The target is a thioredoxin family protein from Comamonadaceae. The site addressed by this nanobody spans a strand, a helix and their adjoining loops.

Target sequence: MDEGTREIGPRLWVIALCAGWCGVCRDWRPAFLATARAHPEWRFAWVDVEDEDEAMGGVDITTFPSVLIARGREALFFGAIGPSQAALERLASALENQPALLPGDAQALLERLLPEVLPRTST

Starting nanobody: DVQLQESGGGLVQAGGSLRLSCAASGSISDFYIMGWWRQAPGKEREFVARIQNGDSTYLADSVKGRFTISIDSAENTLALQMNRLKPEDTAVYYCFAVSSNNYWGQGTQVTVSS

Co-folded model of the target and the binder:
């Protein structure tokens, strides 16, 4: 860590959960990337759930787009989101200071994504 | 411009119950999350509970097993059922909601006497 960028707490992960065949996801991707540019303090990943089927581990995404939002290794939100930059920013900002979720499917999914998928799919 | 209005606060003896409500001026189904925070005198505002995707609920450890958060679609309200209240639950309780904007209510006082 350089001295000018002191770690105050774990950085937020904002993880899109999308599919290549999903038109809404393709249309949303520019807003997702714009959000990433506006928030260099957060980490962003774009995960194709079919490419990463093993890591998904039977978790079923029934509505696209969906997001998994985490603080470091702690899941905060898992669910569908409207395809807008404003919605994503407000949701992530609101969750940043909230306690971690209870153990469950979202936390288990995050733990499977963290070691390899998130570093490789980071935007 | 969504307005959030809390109600149901008051004075109750330890061991008692209260039910807080939060009415929204817009459709409650438009929010990604809704929830409750509280602030005791001289302390930082702290998370109490939130609900997301209509039925996924999360509670702070200090209230788990005693409080229940729910949405009443017919009334278009968020509720917090508070059972087995303790003096340390005394605080102003704030409703919050998130969509493309963040919204907070004005707060309702809950006082639990020993």
């Amino acid at each position: 860590m350089d001295e000018g960028t002191r770690e105050i707490g774990p950085r937020l992960w904002v993880i899109a959960l999308c599919a290549g065949w999903c038109g809404v996801c393709r249309d949303w991707r520019p807003a997702f990337l714009a959000t990433a540019r506006a928030h260099p303090e957060w980490r962003f990943a774009w995960v194709d759930v079919e490419d990463e089927d093993e890591a998904m581990g039977g978790v079923d995404i029934t509505t696209f787009p969906s997001v998994l939002i985490a603080r470091g290794r702690e899941a905060l939100f898992f669910g569908a989101i409207g395809p807008s930059q404003a919605a994503l920013e407000r949701l992530a900002s609101a969750l940043e200071n909230q306690p971690a979720l209870l153990p469950g499917d979202a936390q288990a999914l995050l733990e499977r994504l963290l070691p390899e998928v998130l570093p490789r799919t980071s935007t | 411009d969504v307005q959030l209005q809390e109600s149901g606060g008051g004075l109750v003896q330890a061991g008692g119950s209260l039910r807080l409500s939060c009415a929204a001026s817009g459709s409650i189904s438009d929010f990604y999350i809704m929830g409750w925070w509280r602030q005791a005198p001289g302390k930082e505002r702290e998370f109490v509970a939130r609900i997301q995707n209509g039925d996924s609920t999360y509670l702070a450890d200090s209230v788990k097993g005693r409080f229940t958060i729910s949405i009443d679609s017919a009334e278009n309200t968020l509720a917090l059922q508070m059972n087995r209240l303790k003096p340390e639950d005394t605080a102003v309780y704030y409703c919050f909601a998130v969509s493309s904007n963040n919204y907070w209510g004005q707060g309702t006082q809950v006082t639990v006497s020993s």

Every structure and binding outcome here is computed, and none is measured. Numbering runs sequentially along each chain, without an antibody scheme. Edits are always in the binder, and each mutant is compared with the parent, the best design so far.

In CDR3, Ser100 grazes target Ala86, Ala87 and Arg90. Does the p.Ser100Asp mutant retain less predicted affinity than the parent?

Prediction: No, it holds more, and the edit is kept. Asp100 hydrogen-bonds to target Ser84, probably because a carboxylate reaches farther and is a good acceptor.

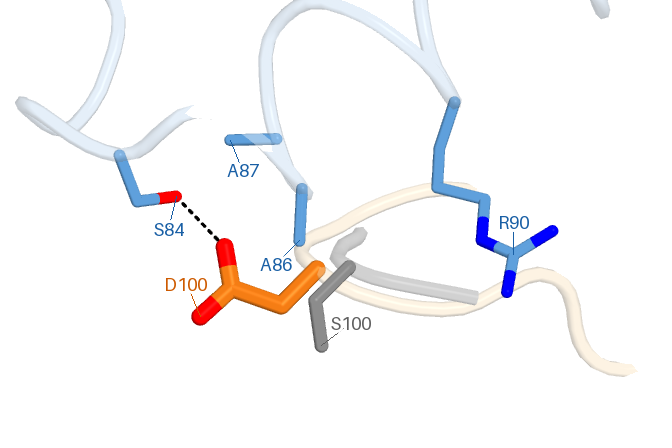
The p.Ser100Asp edit, with the old side chain gray, the new one orange, and target Ser84, Ala86, Ala87 and Arg90 blue. Dashes in these pictures mark polar contacts in a single prediction; a bond that most other predictions lack is treated as absent in the text.

Tyr32 in CDR1 rests against target Phe77, Ile81, Ala87 and Leu91 and hydrogen-bonds to the Gly82 backbone. Which direction does modelled binding move with p.Tyr32His?

Prediction: Downward, so tyrosine stays. Histidine keeps the other contacts but loses Ala87 and Gly82, likely because its side chain is too short.

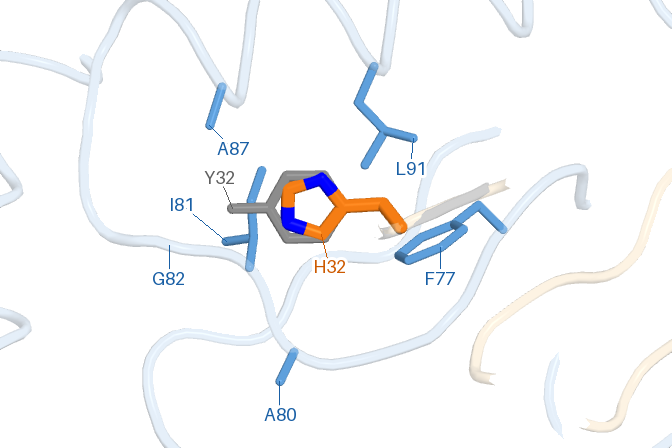
The p.Tyr32His edit with target Phe77, Ile81, Gly82, Ala87 and Leu91.

In CDR3, Phe96 brushes target Gln98, and Ser99 skims target Ala87 and Arg90. Would one anticipate p.Phe96Ser/p.Ser99Asp to bind less well than the parent?

Prediction: No, comparable binding is anticipated, and neither edit is kept. Ser96 has no lasting contact and Asp99 stays peripheral.

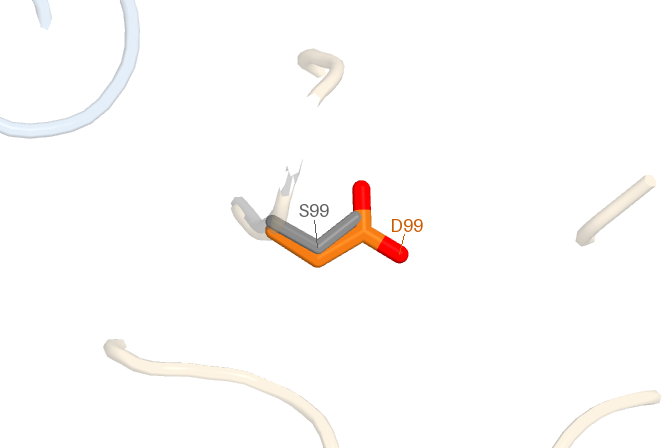
The p.Ser99Asp edit, with no target residue close enough to draw.

Tyr58 in CDR2 lies against target Leu101, while Asn102 in CDR3 just reaches target Arg90. Could you say whether the binder is expected to attach better after p.Tyr58Met/p.Asn102Lys?

Prediction: Yes, it attaches better, and both edits carry forward. Met58 keeps the Leu101 contact, while Lys102 lies along target Arg90, Ser93 and Ala94 and hydrogen-bonds to Ser93. Lysine's reach may help, but neither edit is tested alone.

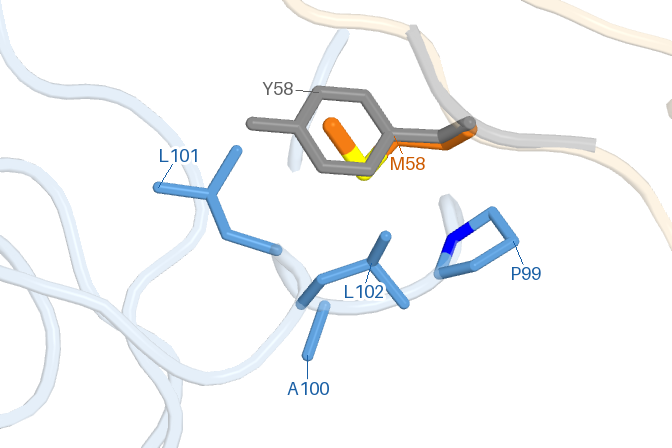
The p.Tyr58Met edit with target Pro99, Ala100, Leu101 and Leu102.

In this parent's CDR3, Asp100 only grazes target Ala86, Ala87 and Arg90, and Asn101 brushes Arg90. Does p.Asp100Lys/p.Asn101Ser give better predicted affinity?

Prediction: No, far poorer affinity, and both are dropped. The mutant cannot be placed reliably on the target. Lysine may repel Arg90, though the two edits' effects cannot be separated.

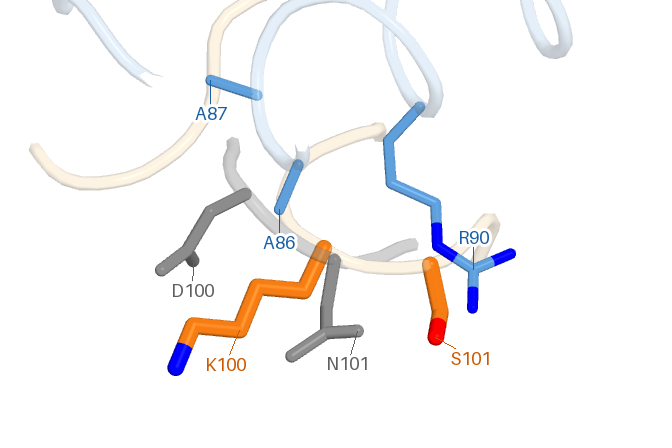
The p.Asp100Lys/p.Asn101Ser edits with target Ala86, Ala87 and Arg90.

Ser99 makes only glancing contact with target Ala87 and Arg90. Up, down or flat: how does p.Ser99Asn affect computed binding?

Prediction: Flat, so serine stays. Asparagine skims the same pair, suggesting that this side chain contributes little.

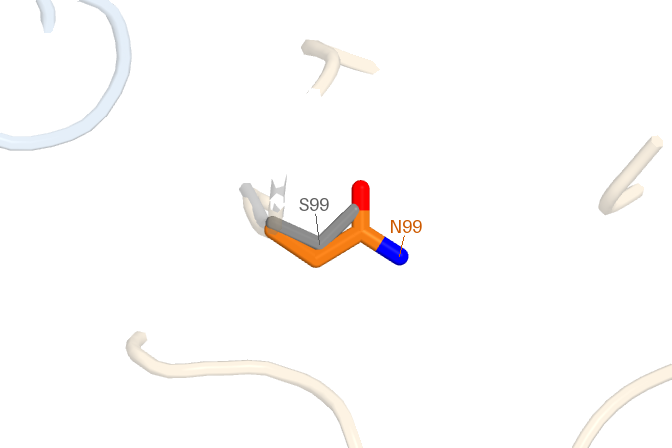
The p.Ser99Asn edit, with no target residue in drawing range.

Asp30 in CDR1 has no persistent target contact. Does the p.Asp30Ser mutant retain less predicted affinity than the parent?

Prediction: No, it holds more and becomes the parent. Ser30 also lacks a partner, so its own contacts do not explain the gain. Binder Asp100 regains its hydrogen bond to target Ser84, possibly an indirect effect.

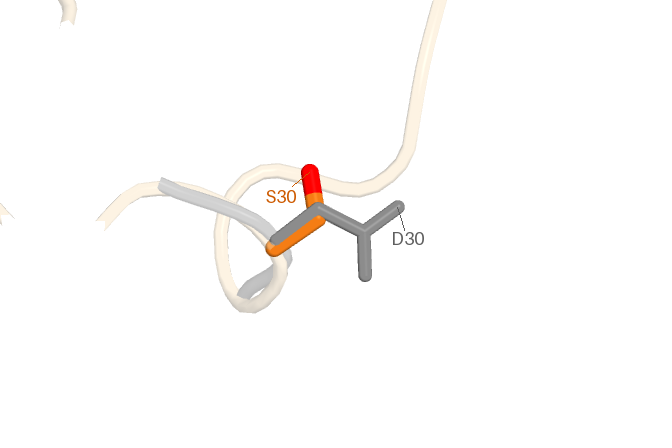
The p.Asp30Ser edit, with no target residue near enough to show.

Tyr32 holds target Phe77, Ile81, Gly82, Ala87 and Leu91, and its neighbour Ile33 presses on target Phe77, Leu91 and Leu95. Which direction does modelled binding move with p.Tyr32Lys/p.Ile33Val?

Prediction: Sharply downward, with no dependable binding arrangement, and the parent stands. Placing a charge on this hydrophobic patch, shortening the neighbouring side chain, or both could be responsible.

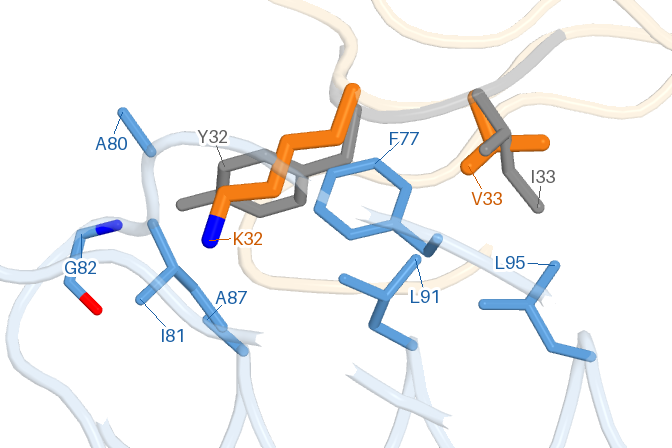
The p.Tyr32Lys/p.Ile33Val edits laid onto the parent's pose, with target Phe77, Ile81, Leu91 and Leu95.

Gln52 in CDR2 hydrogen-bonds to the backbone of target Leu76 and leans on Phe77. Would one anticipate p.Gln52Glu to bind less well?

Prediction: Yes, much weaker binding is anticipated, and glutamine stays. No trustworthy complex emerges. Glutamate has a similar shape but is charged and lacks the amide donor, which probably pairs with a backbone carbonyl.

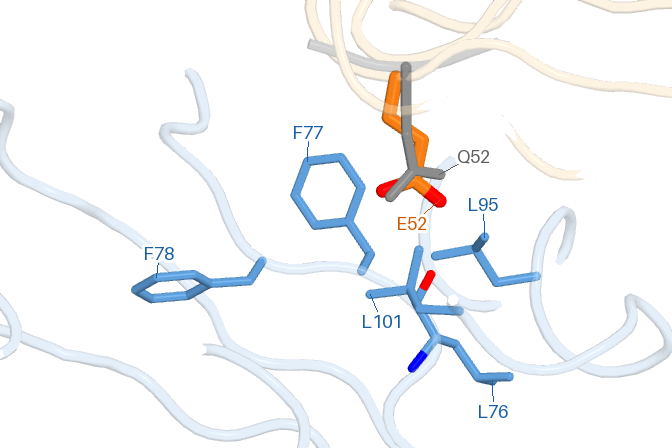
The p.Gln52Glu edit with target Leu76, Phe77 and Phe78.

Leu59 in CDR2 scarcely meets target Pro99. Could you say whether the binder is expected to attach better after p.Leu59Phe?

Prediction: No, about as before, so leucine remains. The bulkier side chain still only grazes Pro99, apparently adding no useful packing.

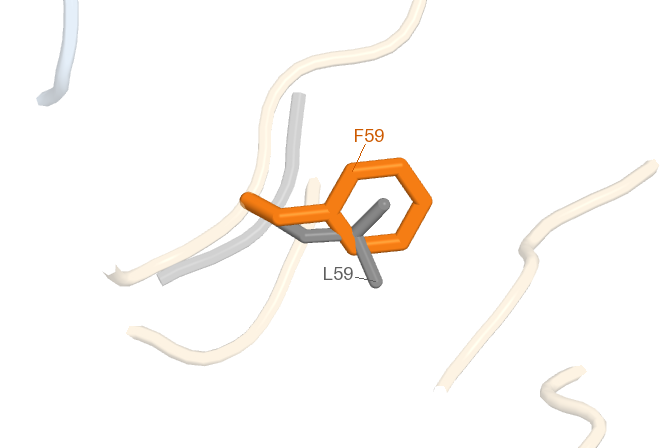
The p.Leu59Phe edit, with no target residue close enough to draw.

Met58 sits against target Leu101. Does p.Met58Val give better predicted affinity than the parent has?

Prediction: Yes, better affinity, and valine carries forward. It contacts target Pro99 as well as Leu101. A compact, branched side chain may fit this nonpolar loop more snugly than flexible methionine.

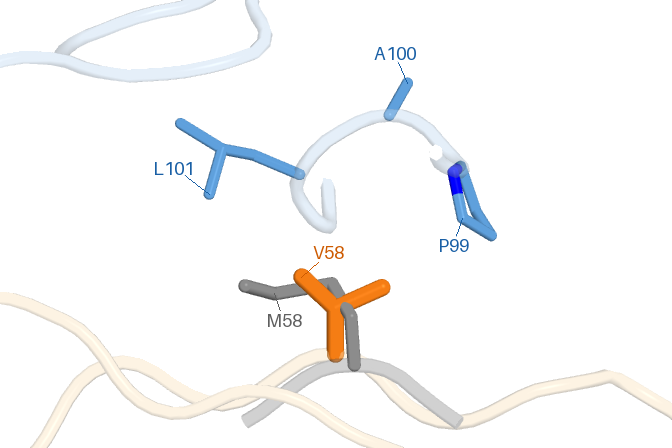
The p.Met58Val edit with target Pro99, Ala100 and Leu101.

Gln52 still meets the target strand, hydrogen-bonding to the Leu76 backbone and resting on Phe77. Up, down or flat: how does p.Gln52Leu affect computed binding?

Prediction: Far down, so glutamine stays. Leu52 lies against target Phe77 and Leu101 but cannot make the hydrogen bond. Elsewhere, binder Asn53 gains contact with Phe77, while binder Tyr32 loses target Leu91. Leucine and glutamate both lack a side-chain donor, which suggests that the bond to the strand matters more than extra packing.

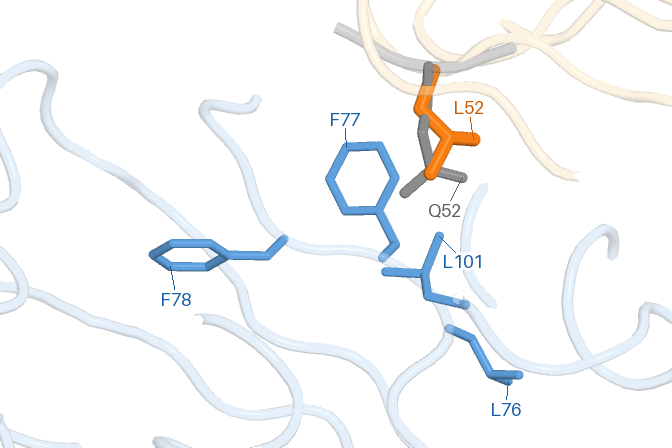
The p.Gln52Leu edit with target Leu76, Phe77, Phe78 and Leu101.

Arg50 in CDR2 lies against target Leu95 and Gln98, and hydrogen-bonds to Gln98 and the backbones of Leu76 and Pro99. Does the p.Arg50Val mutant retain less predicted affinity than the parent?

Prediction: Yes, it retains far less, so arginine stays. Val50 makes no stable contact, and binder Ile33 loses target Leu91 and Leu95, although binder Asn53 gains Phe77. Arginine's length and multiple donors likely bridge strand and loop, steadying the nearby packing.

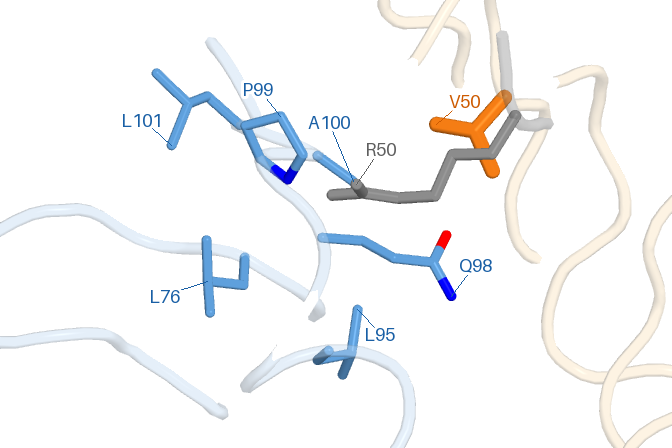
The p.Arg50Val edit with target Leu76, Leu95, Gln98 and Pro99.

Ser56 in CDR2 lightly brushes target Leu101. Which direction does modelled binding move with p.Ser56Arg?

Prediction: Nowhere; it stays flat, and serine remains. Arg56 forms a salt bridge with target Asp105. The attraction may be offset by the cost of shedding water and restraining a long side chain.

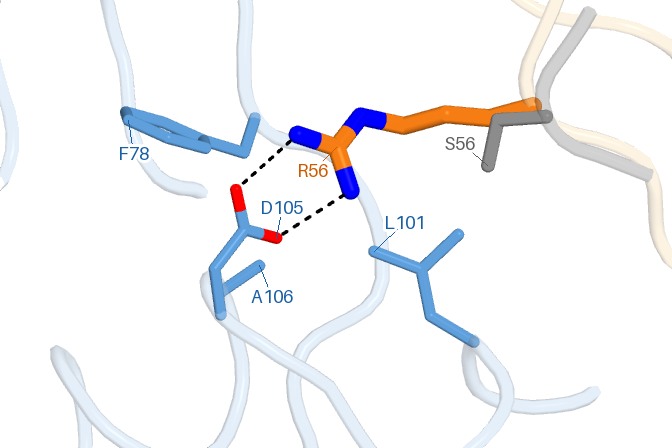
The p.Ser56Arg edit with target Phe78, Leu101, Asp105 and Ala106.

Tyr32 covers target Phe77, Ile81, Ala87 and Leu91 and hydrogen-bonds to the Gly82 backbone, while Asn101 skims target Arg90. Would one anticipate p.Tyr32Gln/p.Asn101Val to bind less well than the parent?

Prediction: Yes, much weaker binding is anticipated, and both edits are dropped. Gln32 loses Ala87 and the Gly82 bond, and Val101 still only skims Arg90. Binder Val98 and Lys102 also lose their packing against target Leu91 and Ser93, respectively. The resemblance to the histidine mutant points toward the loss of tyrosine, but the second edit may contribute.

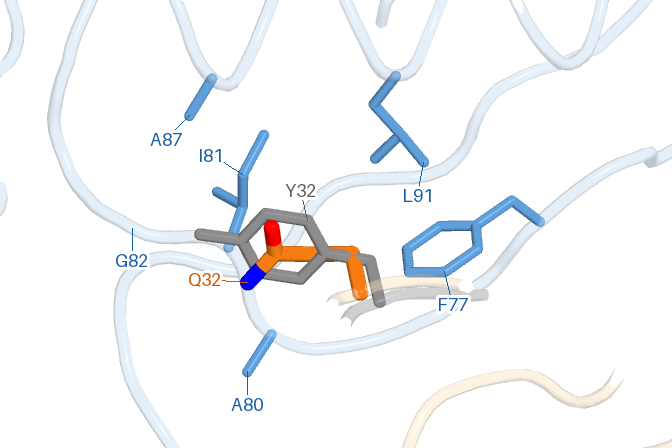
The p.Tyr32Gln edit with target Phe77, Ile81, Gly82, Ala87 and Leu91.

Val58 nestles against target Pro99 and Leu101. Could you say whether the binder is expected to attach better after p.Val58Asn?

Prediction: No, it attaches far less well, so valine stays. Asparagine gives up both packing contacts for a hydrogen bond to the backbone of target Ala100. One polar bond apparently cannot repay the lost hydrophobic contact.

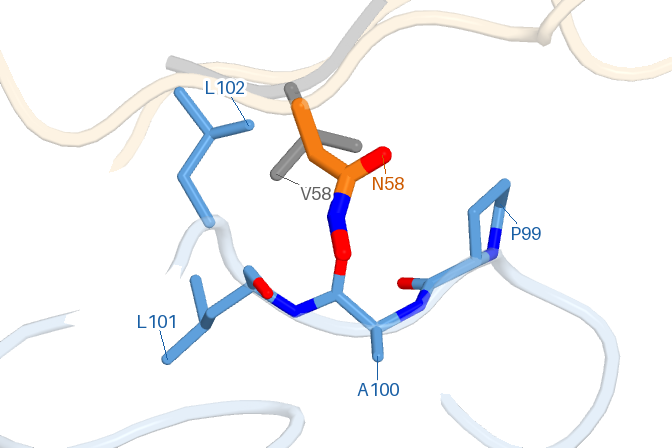
The p.Val58Asn edit with target Pro99, Ala100, Leu101 and Leu102.

The parent still has Val58 against target Pro99 and Leu101. Does p.Val58Ile give better predicted affinity?

Prediction: No, about equal affinity, and valine remains. Isoleucine rests on the same two residues, suggesting that the shared branched, nonpolar shape counts and the extra carbon adds little.

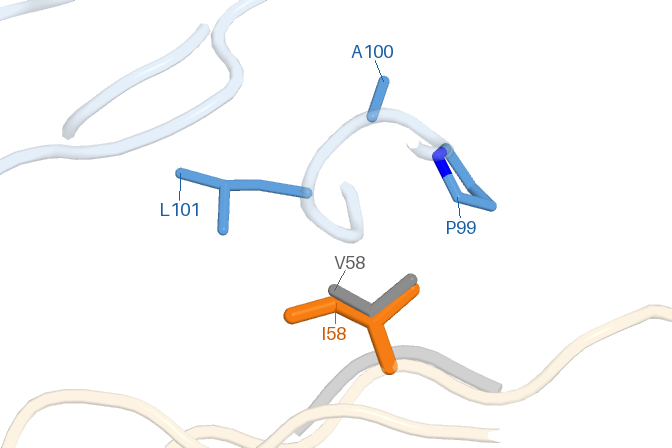
The p.Val58Ile edit with target Pro99, Ala100 and Leu101.

The best design overall carries p.Asp30Ser/p.Tyr58Val/p.Ser100Asp/p.Asn102Lys. It is predicted to bind far better than the starting nanobody, and its interface is modelled with confidence.

Final nanobody: DVQLQESGGGLVQAGGSLRLSCAASGSISSFYIMGWWRQAPGKEREFVARIQNGDSTVLADSVKGRFTISIDSAENTLALQMNRLKPEDTAVYYCFAVSDNKYWGQGTQVTVSS

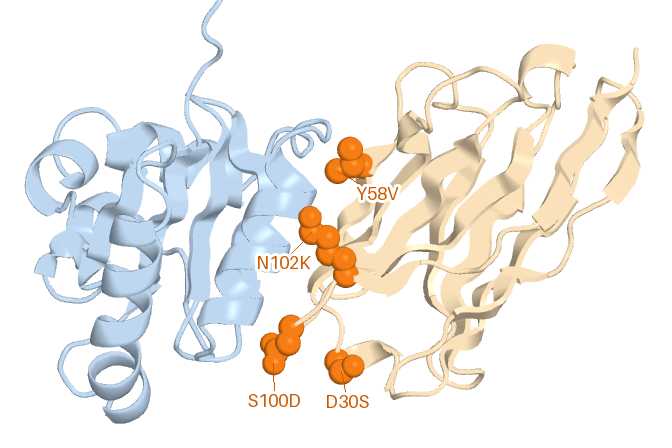
The whole final complex, with the target pale blue, the binder pale orange, and the side chains that differ from the start as orange spheres.

What does this target want from a binder?

The predictions favor hydrophobic cover over target Phe77, Ile81, Leu91 and Leu95, anchored by hydrogen bonds to the nearby backbone. Binder Tyr32 supplies both, with Ile33 extending the nonpolar surface. In CDR2, they favor the long, donor-rich Arg50, the amide of Gln52, and valine or isoleucine at position 58 against target Pro99 and Leu101.

Along the helix, they favor aspartate at binder position 100, within reach of target Ser84. Binder Lys102 fits beside target Ser93, though its separate contribution is unknown, and Ser30 is favored without any steady contact. Binder Trp37, Phe47 and Val98 add packing, and Asn53 hydrogen-bonds to the backbone of target Phe78, but none of these four is varied.

The predictions show little to gain from the edits tried at binder positions 56, 59, 96 and 99, even with a new salt bridge. They argue against replacing Tyr32, removing the donors at 50 or 52, putting polar asparagine at 58 and, less certainly, placing a positive charge at 100 beside target Arg90.